# Side-chain preferences at a nanobody interface with pyridoxamine 5'-phosphate oxidase

A loop tryptophan is the landmark of the site considered here on pyridoxamine 5'-phosphate oxidase from Actinomycetes. The site also takes in hydrophobic strand residues, a helical face and a stretch rich in charged side chains.

Target sequence: MFTDTDRALLDRPLHGLLTIPPGPQRLPAPRPVWFERTADDEIQLFSMADALKVRRLEAEPLASFVVITPGGEPEGWVSIEADVTLPEDGATDLALRLAERYWEDLTPERRDRIEDYSVEENLRRIVLHPRRVTRGPA

Starting nanobody: QLQLVESGGGLVQAGGSMRLSCAASGSISNLFMGWHRQAPGKQRELVAAILGSVTRDDDSVKGRFTISRDNTKNTVYLQMNSLKVEDTAVYYCARIYFSEGYGAAYWGQGTQVTVSS

Modelled complex:
Amino acid sequence: MFTDTDRALLDRPLHGLLTIPPGPQRLPAPRPVWFERTADDEIQLFSMADALKVRRLEAEPLASFVVITPGGEPEGWVSIEADVTLPEDGATDLALRLAERYWEDLTPERRDRIEDYSVEENLRRIVLHPRRVTRGPA
Amino acid sequence: QLQLVESGGGLVQAGGSMRLSCAASGSISNLFMGWHRQAPGKQRELVAAILGSVTRDDDSVKGRFTISRDNTKNTVYLQMNSLKVEDTAVYYCARIYFSEGYGAAYWGQGTQVTVSS
Repeated sequence: MFTDTDRALLDRPLHGLLTIPPGPQRLPAPRPVWFERTADDEIQLFSMADALKVRRLEAEPLASFVVITPGGEPEGWVSIEADVTLPEDGATDLALRLAERYWEDLTPERRDRIEDYSVEENLRRIVLHPRRVTRGPA
Repeated sequence: QLQLVESGGGLVQAGGSMRLSCAASGSISNLFMGWHRQAPGKQRELVAAILGSVTRDDDSVKGRFTISRDNTKNTVYLQMNSLKVEDTAVYYCARIYFSEGYGAAYWGQGTQVTVSS
């Protein structure tokens, strides 16, 4: 399903663009997320357990996912259509690994402006099971 | 707004031990907390983190450093044992906050740890 070139791209700490089924009267909206590829070629990520995306995925467990090369590099991309599962465990360990993998997002120069750091995290693991993979350039 | 104040750093001989403290101005129960460090001329790196009952430490400090917290004192600790000269750095307590599938961090001011041979 994934080629070695696909895996090389997916194994870089790039943001993935996750798109899930929209709610009523909404368009599907891609969002940047942290992620990792597993040894079994799954894509896993996390979110707050009470997030809207988790509720939508519980109701309709489908997603698409895209990773592209950064600007200034030759064009490369992987596009994934996936079934989704939402395991009850493993989110904390995943978040710890991804905080390490994406530590550059946590520097002062890249920090977003979060106004309430007292908010408690209750995390959910989201696993994408690819069923169709396309890539480019062809 | 959560305030973080690190303490407990200083000079220690190699092979020695030291405990860092991070006092928070509010509850840290179930918050994603971590210790990072920045050695001279190097990038800031994650040393250890805690969320709920789960902890993780970087391979460079594995078996030597232990993160813990005391929720009654709103304090996160880093117990550092078998210190090496390479552990010399400014150590920062961090609150790692997640929004929309990726995160940001709020750091304290840091505390210097110097390990002499």

Each chain is numbered sequentially, without an antibody numbering scheme. All structures and outcomes here come from computation, and no affinity is measured. Each design makes one substitution in the current lead, the best design so far, beginning with the starting nanobody.

## CDR3 and the CDR2 arginine

The first design, A105→E, alters a CDR3 alanine that rests against target L106. Predicted affinity decreases sharply. No reliable pose emerges, but a charge is plausibly costly beside this leucine.

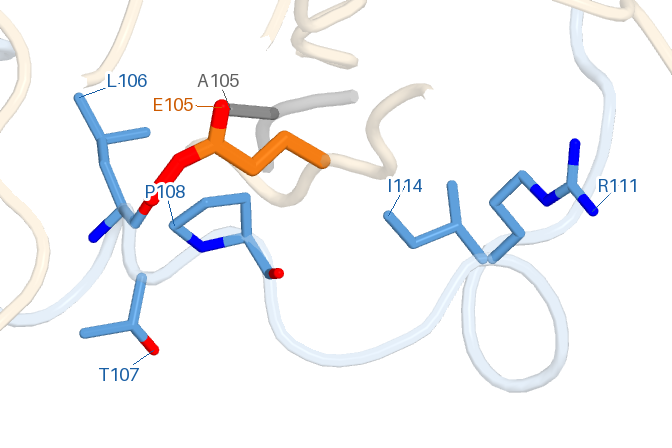
A105→E, with the old side chain in gray, the new one in orange and target residues, including L106, P108 and R111, in blue. The close-ups each come from a single predicted structure, whose polar contacts are dashed; the discussion ignores those that don't recur across predictions.

A105→Y replaces the same alanine, next to target L106, with an aromatic residue. This design is a poorer predicted binder, and its placement is uncertain. Since glutamate and tyrosine differ chemically but are both larger than alanine, space is probably limited here.

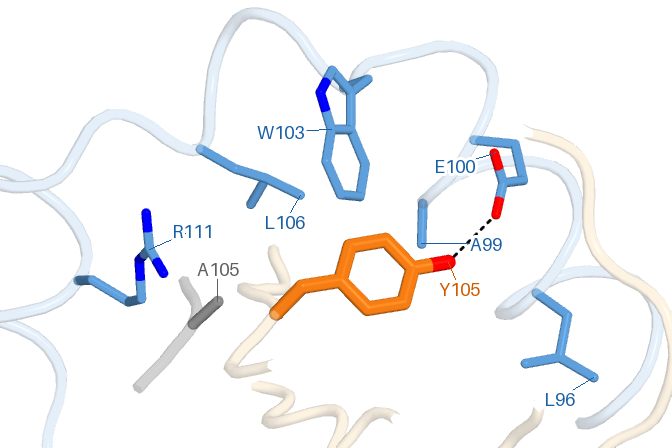
A105→Y with target W103, L106 and R111.

In CDR2, R56→W replaces an arginine that lies along target L96 and R97 and forms a salt bridge with target E100. The design comes out far behind in the prediction. It has no dependable pose, though a rigid indole may be hard to accommodate against this helix.

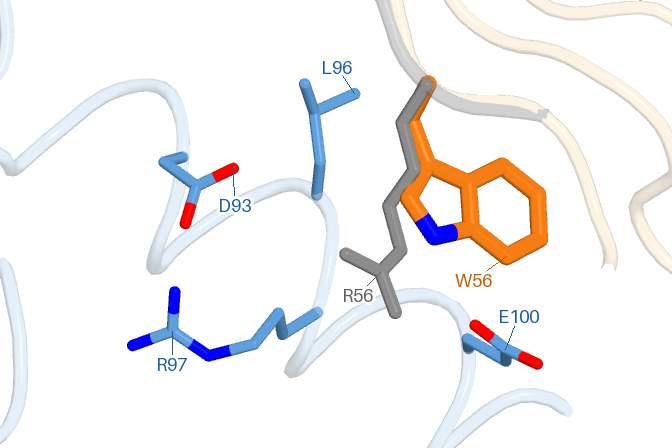
R56→W, overlaid on the current lead's pose, with target L96, R97 and E100.

G103→D adds a side chain to a CDR3 glycine that only grazes target W34, D105 and L106. The result is a much poorer predicted binder, with no trustworthy contacts to inspect. The loop may need glycine's flexibility, or the carboxylate may be repelled by target D105.

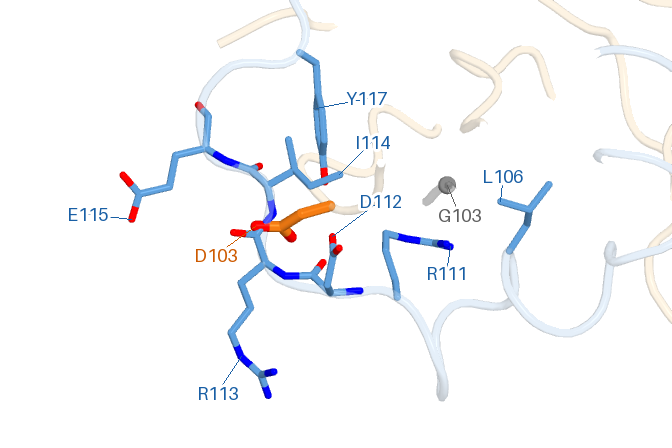
G103→D, overlaid on the current lead's pose, with target L106, R111 and D112.

Binder R95 hydrogen-bonds to the backbone of target Y117 and V119 and forms a salt bridge with target E121. With R95→P, predicted affinity decreases. The new geometry is uncertain, but proline can supply none of these interactions and may also distort the base of CDR3.

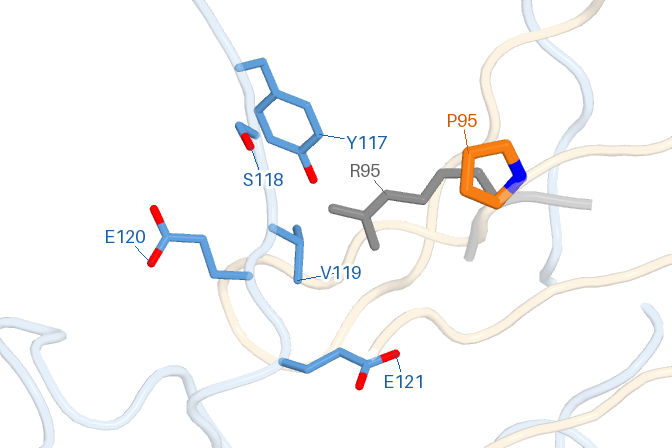
R95→P with target Y117, V119 and E121.

E100→R reverses the charge of a CDR3 glutamate paired with target K53. This design falls far behind in the prediction and cannot be placed with confidence. A likely cause is the exchange of a salt bridge for repulsion between positive charges.

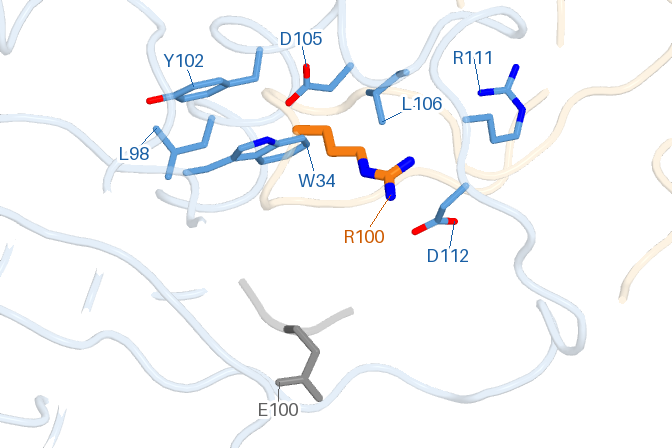
Binder E100→R, overlaid on the current lead's pose, with target W34, D105 and R111.

F98→S puts a small polar residue in place of a CDR3 ring nestled among target W34, F46, A95 and L123. Predicted affinity decreases. No pose is convincing, but serine presumably leaves this hydrophobic patch poorly covered.

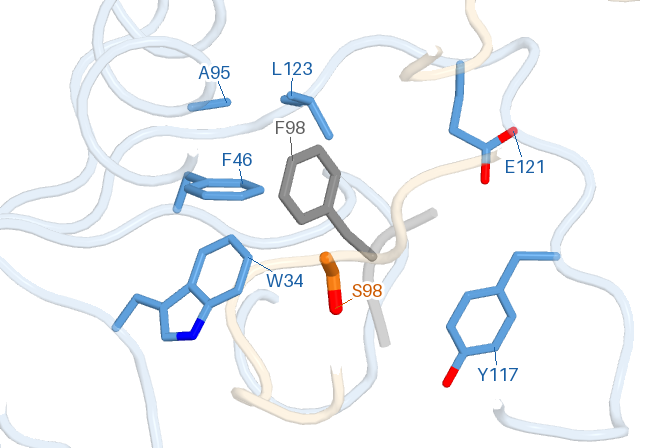
F98→S with target W34, F46, A95 and L123.

## CDR1 and the target's helical face

In CDR1, N30→H changes an asparagine that touches target E120 and hydrogen-bonds to it. Predicted affinity is essentially unchanged, so the substitution is not kept. The histidine forms a backbone-to-backbone hydrogen bond with target E120, and binder R95 gains a salt bridge to target D116, while binder Y97 and F98 lose contact with target Y117 and A95, respectively. These changes may cancel.

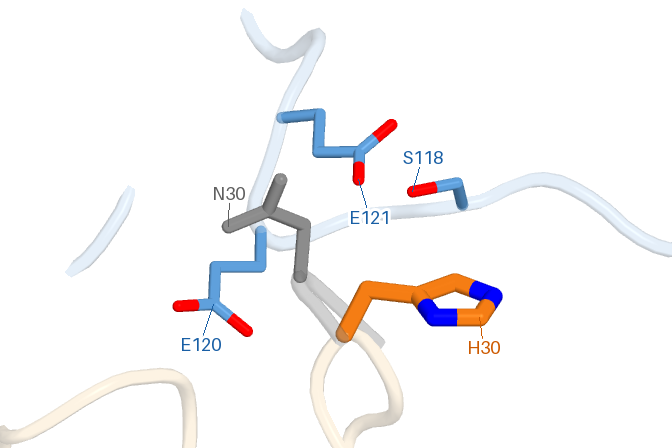
N30→H with target S118, E120 and E121.

Binder F32 sits against A95, L96 and A99 of the target helix. The F32→Q design is a far poorer predicted binder. Its pose is unresolved, although a polar amide is probably a weak replacement for a ring on this nonpolar surface.

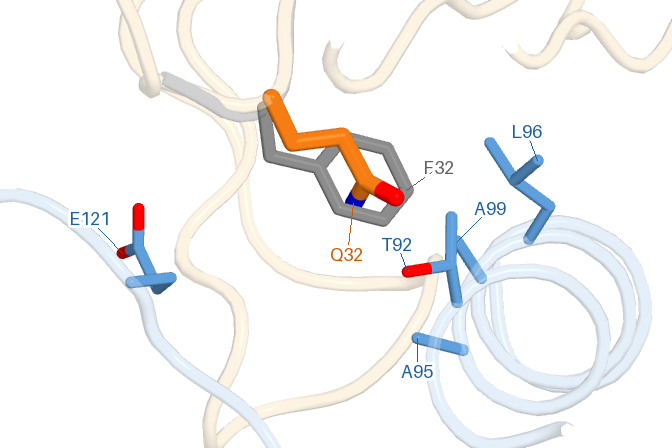
F32→Q, overlaid on the current lead's pose, with target A95, L96 and A99.

R56→G removes the CDR2 side chain that meets target L96, R97 and E100. The design comes out about level in the prediction, and the current lead stands. Glycine only brushes target L96; elsewhere, binder Y102 gains contact with target R110 and binder F98 loses target A95. The salt bridge thus appears dispensable, which suggests that tryptophan's penalty comes from its bulk or shape.

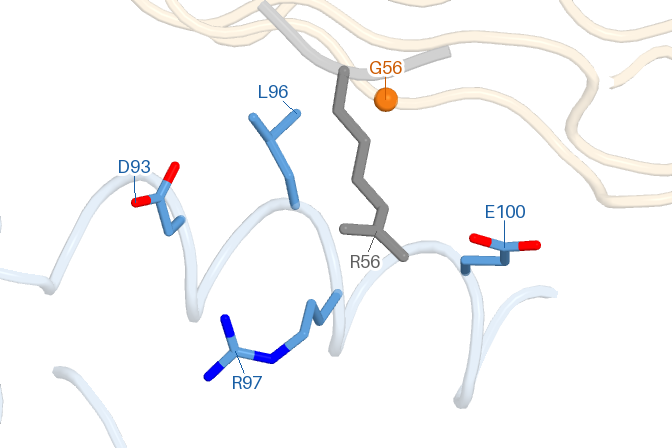
R56→G with target L96, R97 and E100.

## Along the CDR3 loop

G101→I enlarges a binder glycine whose backbone hydrogen-bonds to that of target W34. Predicted affinity holds about steady, and glycine is retained. The pose shifts, with the isoleucine meeting target P32 in place of that bond. Binder Y97 exchanges target Y117 for R111 and D116, and binder Y102 reaches target I114, so new packing may offset the losses.

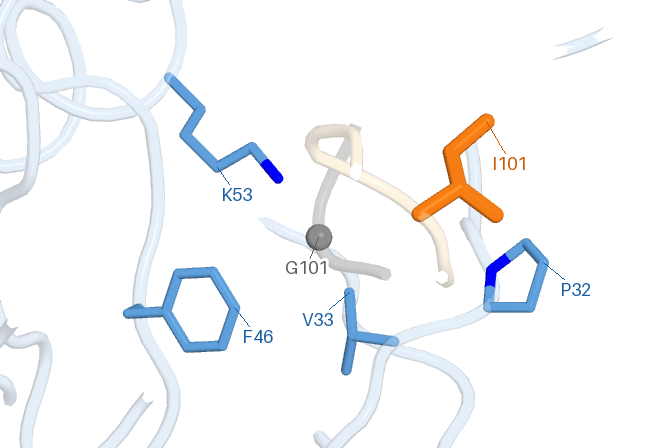
G101→I with target P32, V33, F46 and K53.

Binder I96 makes only marginal contact with target A99 and E121. With I96→N, predicted affinity decreases steeply, and no reliable pose remains. The contacts do not explain this result; the isoleucine may support the conformation of CDR3 itself.

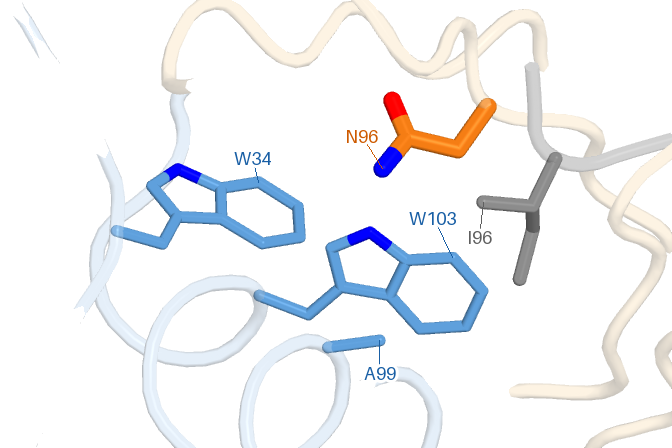
I96→N with target W34, A99 and W103.

A104→I extends a binder alanine that scarcely reaches target L106, R111 and D112. The design comes out ahead in the prediction and becomes the current lead. Both the new isoleucine and binder Y106 now lie against target I114, suggesting that the larger hydrophobic side chain fills previously unused space.

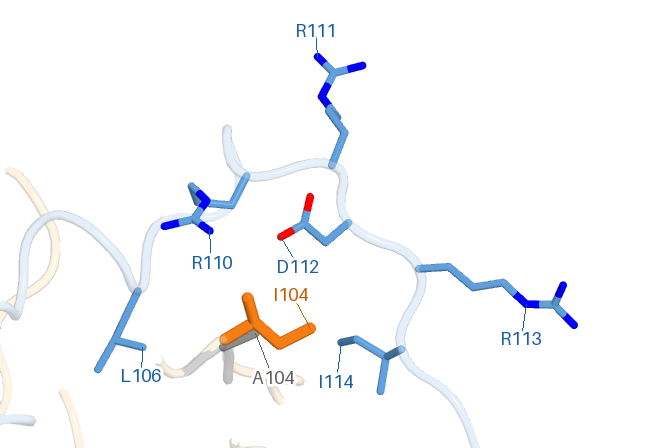
A104→I with target L106, R111, D112 and I114.

## Around target E120, T92 and L123

In the current lead, which carries I104, binder N30 touches target E120 and shares a backbone hydrogen bond with target E121. N30→Y gives a poorer predicted binder and is set aside. Tyrosine only skims target V119, E120 and E121, and the hydrogen bond is absent. Given the earlier tolerance of histidine, the larger ring may be too bulky to settle against this loop.

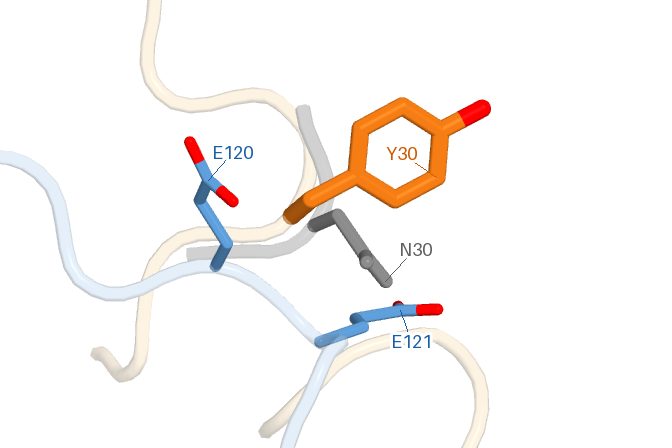
N30→Y with target E120 and E121.

V54→S replaces a CDR2 valine in contact with target T92 and L96. Predicted affinity increases, and S54 joins I104 in the current lead. Serine makes only glancing contact with target T92, D93 and L96, so the contacts offer no clear explanation. A small polar group may better suit the surroundings of the target's threonine and aspartate.

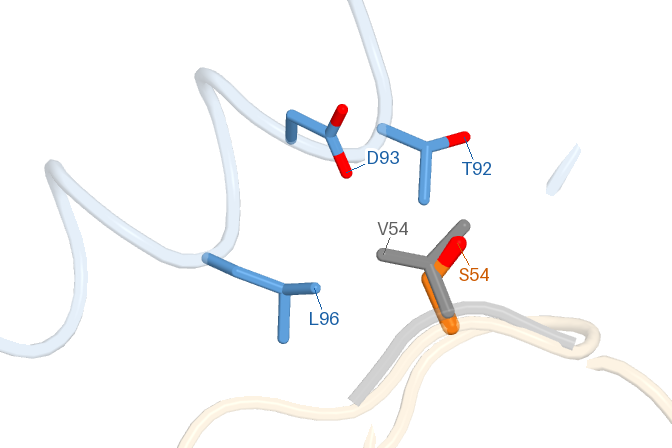
V54→S with target T92, D93 and L96.

F98→V shortens the CDR3 side chain that lies among target W34, F46, A95 and L123. This design is a far better predicted binder and becomes the current lead. Valine keeps target F46 and L123 and adds E121. Binder L31 now meets target E120, while binder F32 gains packing and a backbone hydrogen bond with target E121, which binder L51 no longer touches. The smaller side chain may let CDR1 approach more closely while preserving the hydrophobic character that serine lacks.

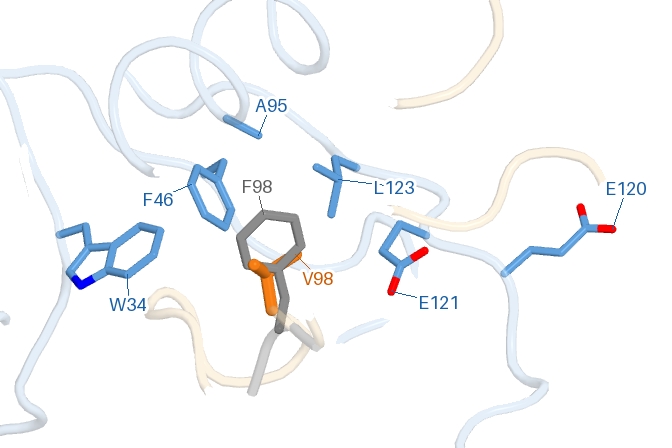
F98→V with target W34, F46, E121 and L123.

## The assembled interface

The best design overall combines A104→I, V54→S and F98→V, and comes out far ahead of the starting nanobody in the prediction, with a confidently modelled interface.

Final sequence: QLQLVESGGGLVQAGGSMRLSCAASGSISNLFMGWHRQAPGKQRELVAAILGSSTRDDDSVKGRFTISRDNTKNTVYLQMNSLKVEDTAVYYCARIYVSEGYGIAYWGQGTQVTVSS

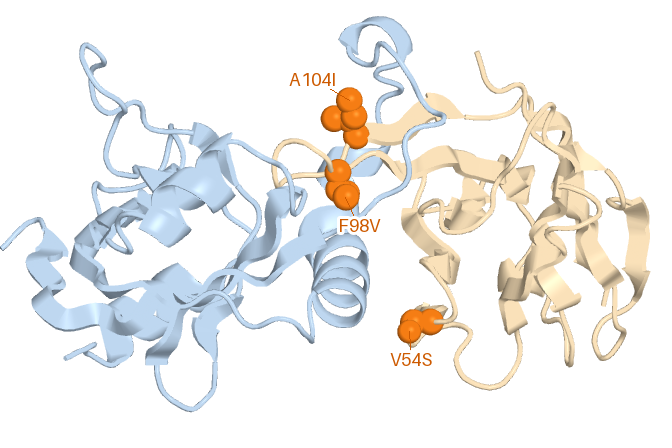
The final complex, with the target in pale blue, the binder in pale orange and the side chains that differ from the start as orange spheres.

Against this target, the predictions favor hydrophobic side chains matched in size to their surroundings. These are phenylalanine at binder position 32 against target A95, L96 and A99, compact valine at 98 against target F46 and L123, and isoleucine at 104 against target I114. They also favor keeping two charged anchors: binder R95, which engages target E121 and the nearby backbone, and binder E100, which pairs with target K53 in the starting model, although that pairing is absent from the final one.

Elsewhere on the binder, the predictions prefer small residues, namely serine at 54, glycine at 103 and alanine at 105, together with isoleucine at 96. Positions 30, 56 and 101 allow some variation. The changes to avoid, on this computed evidence, are tyrosine at 30, tryptophan at 56, proline at 95, charge reversal at 100, aspartate at 103, larger residues at 105, and polar replacements at 32, 96 or 98.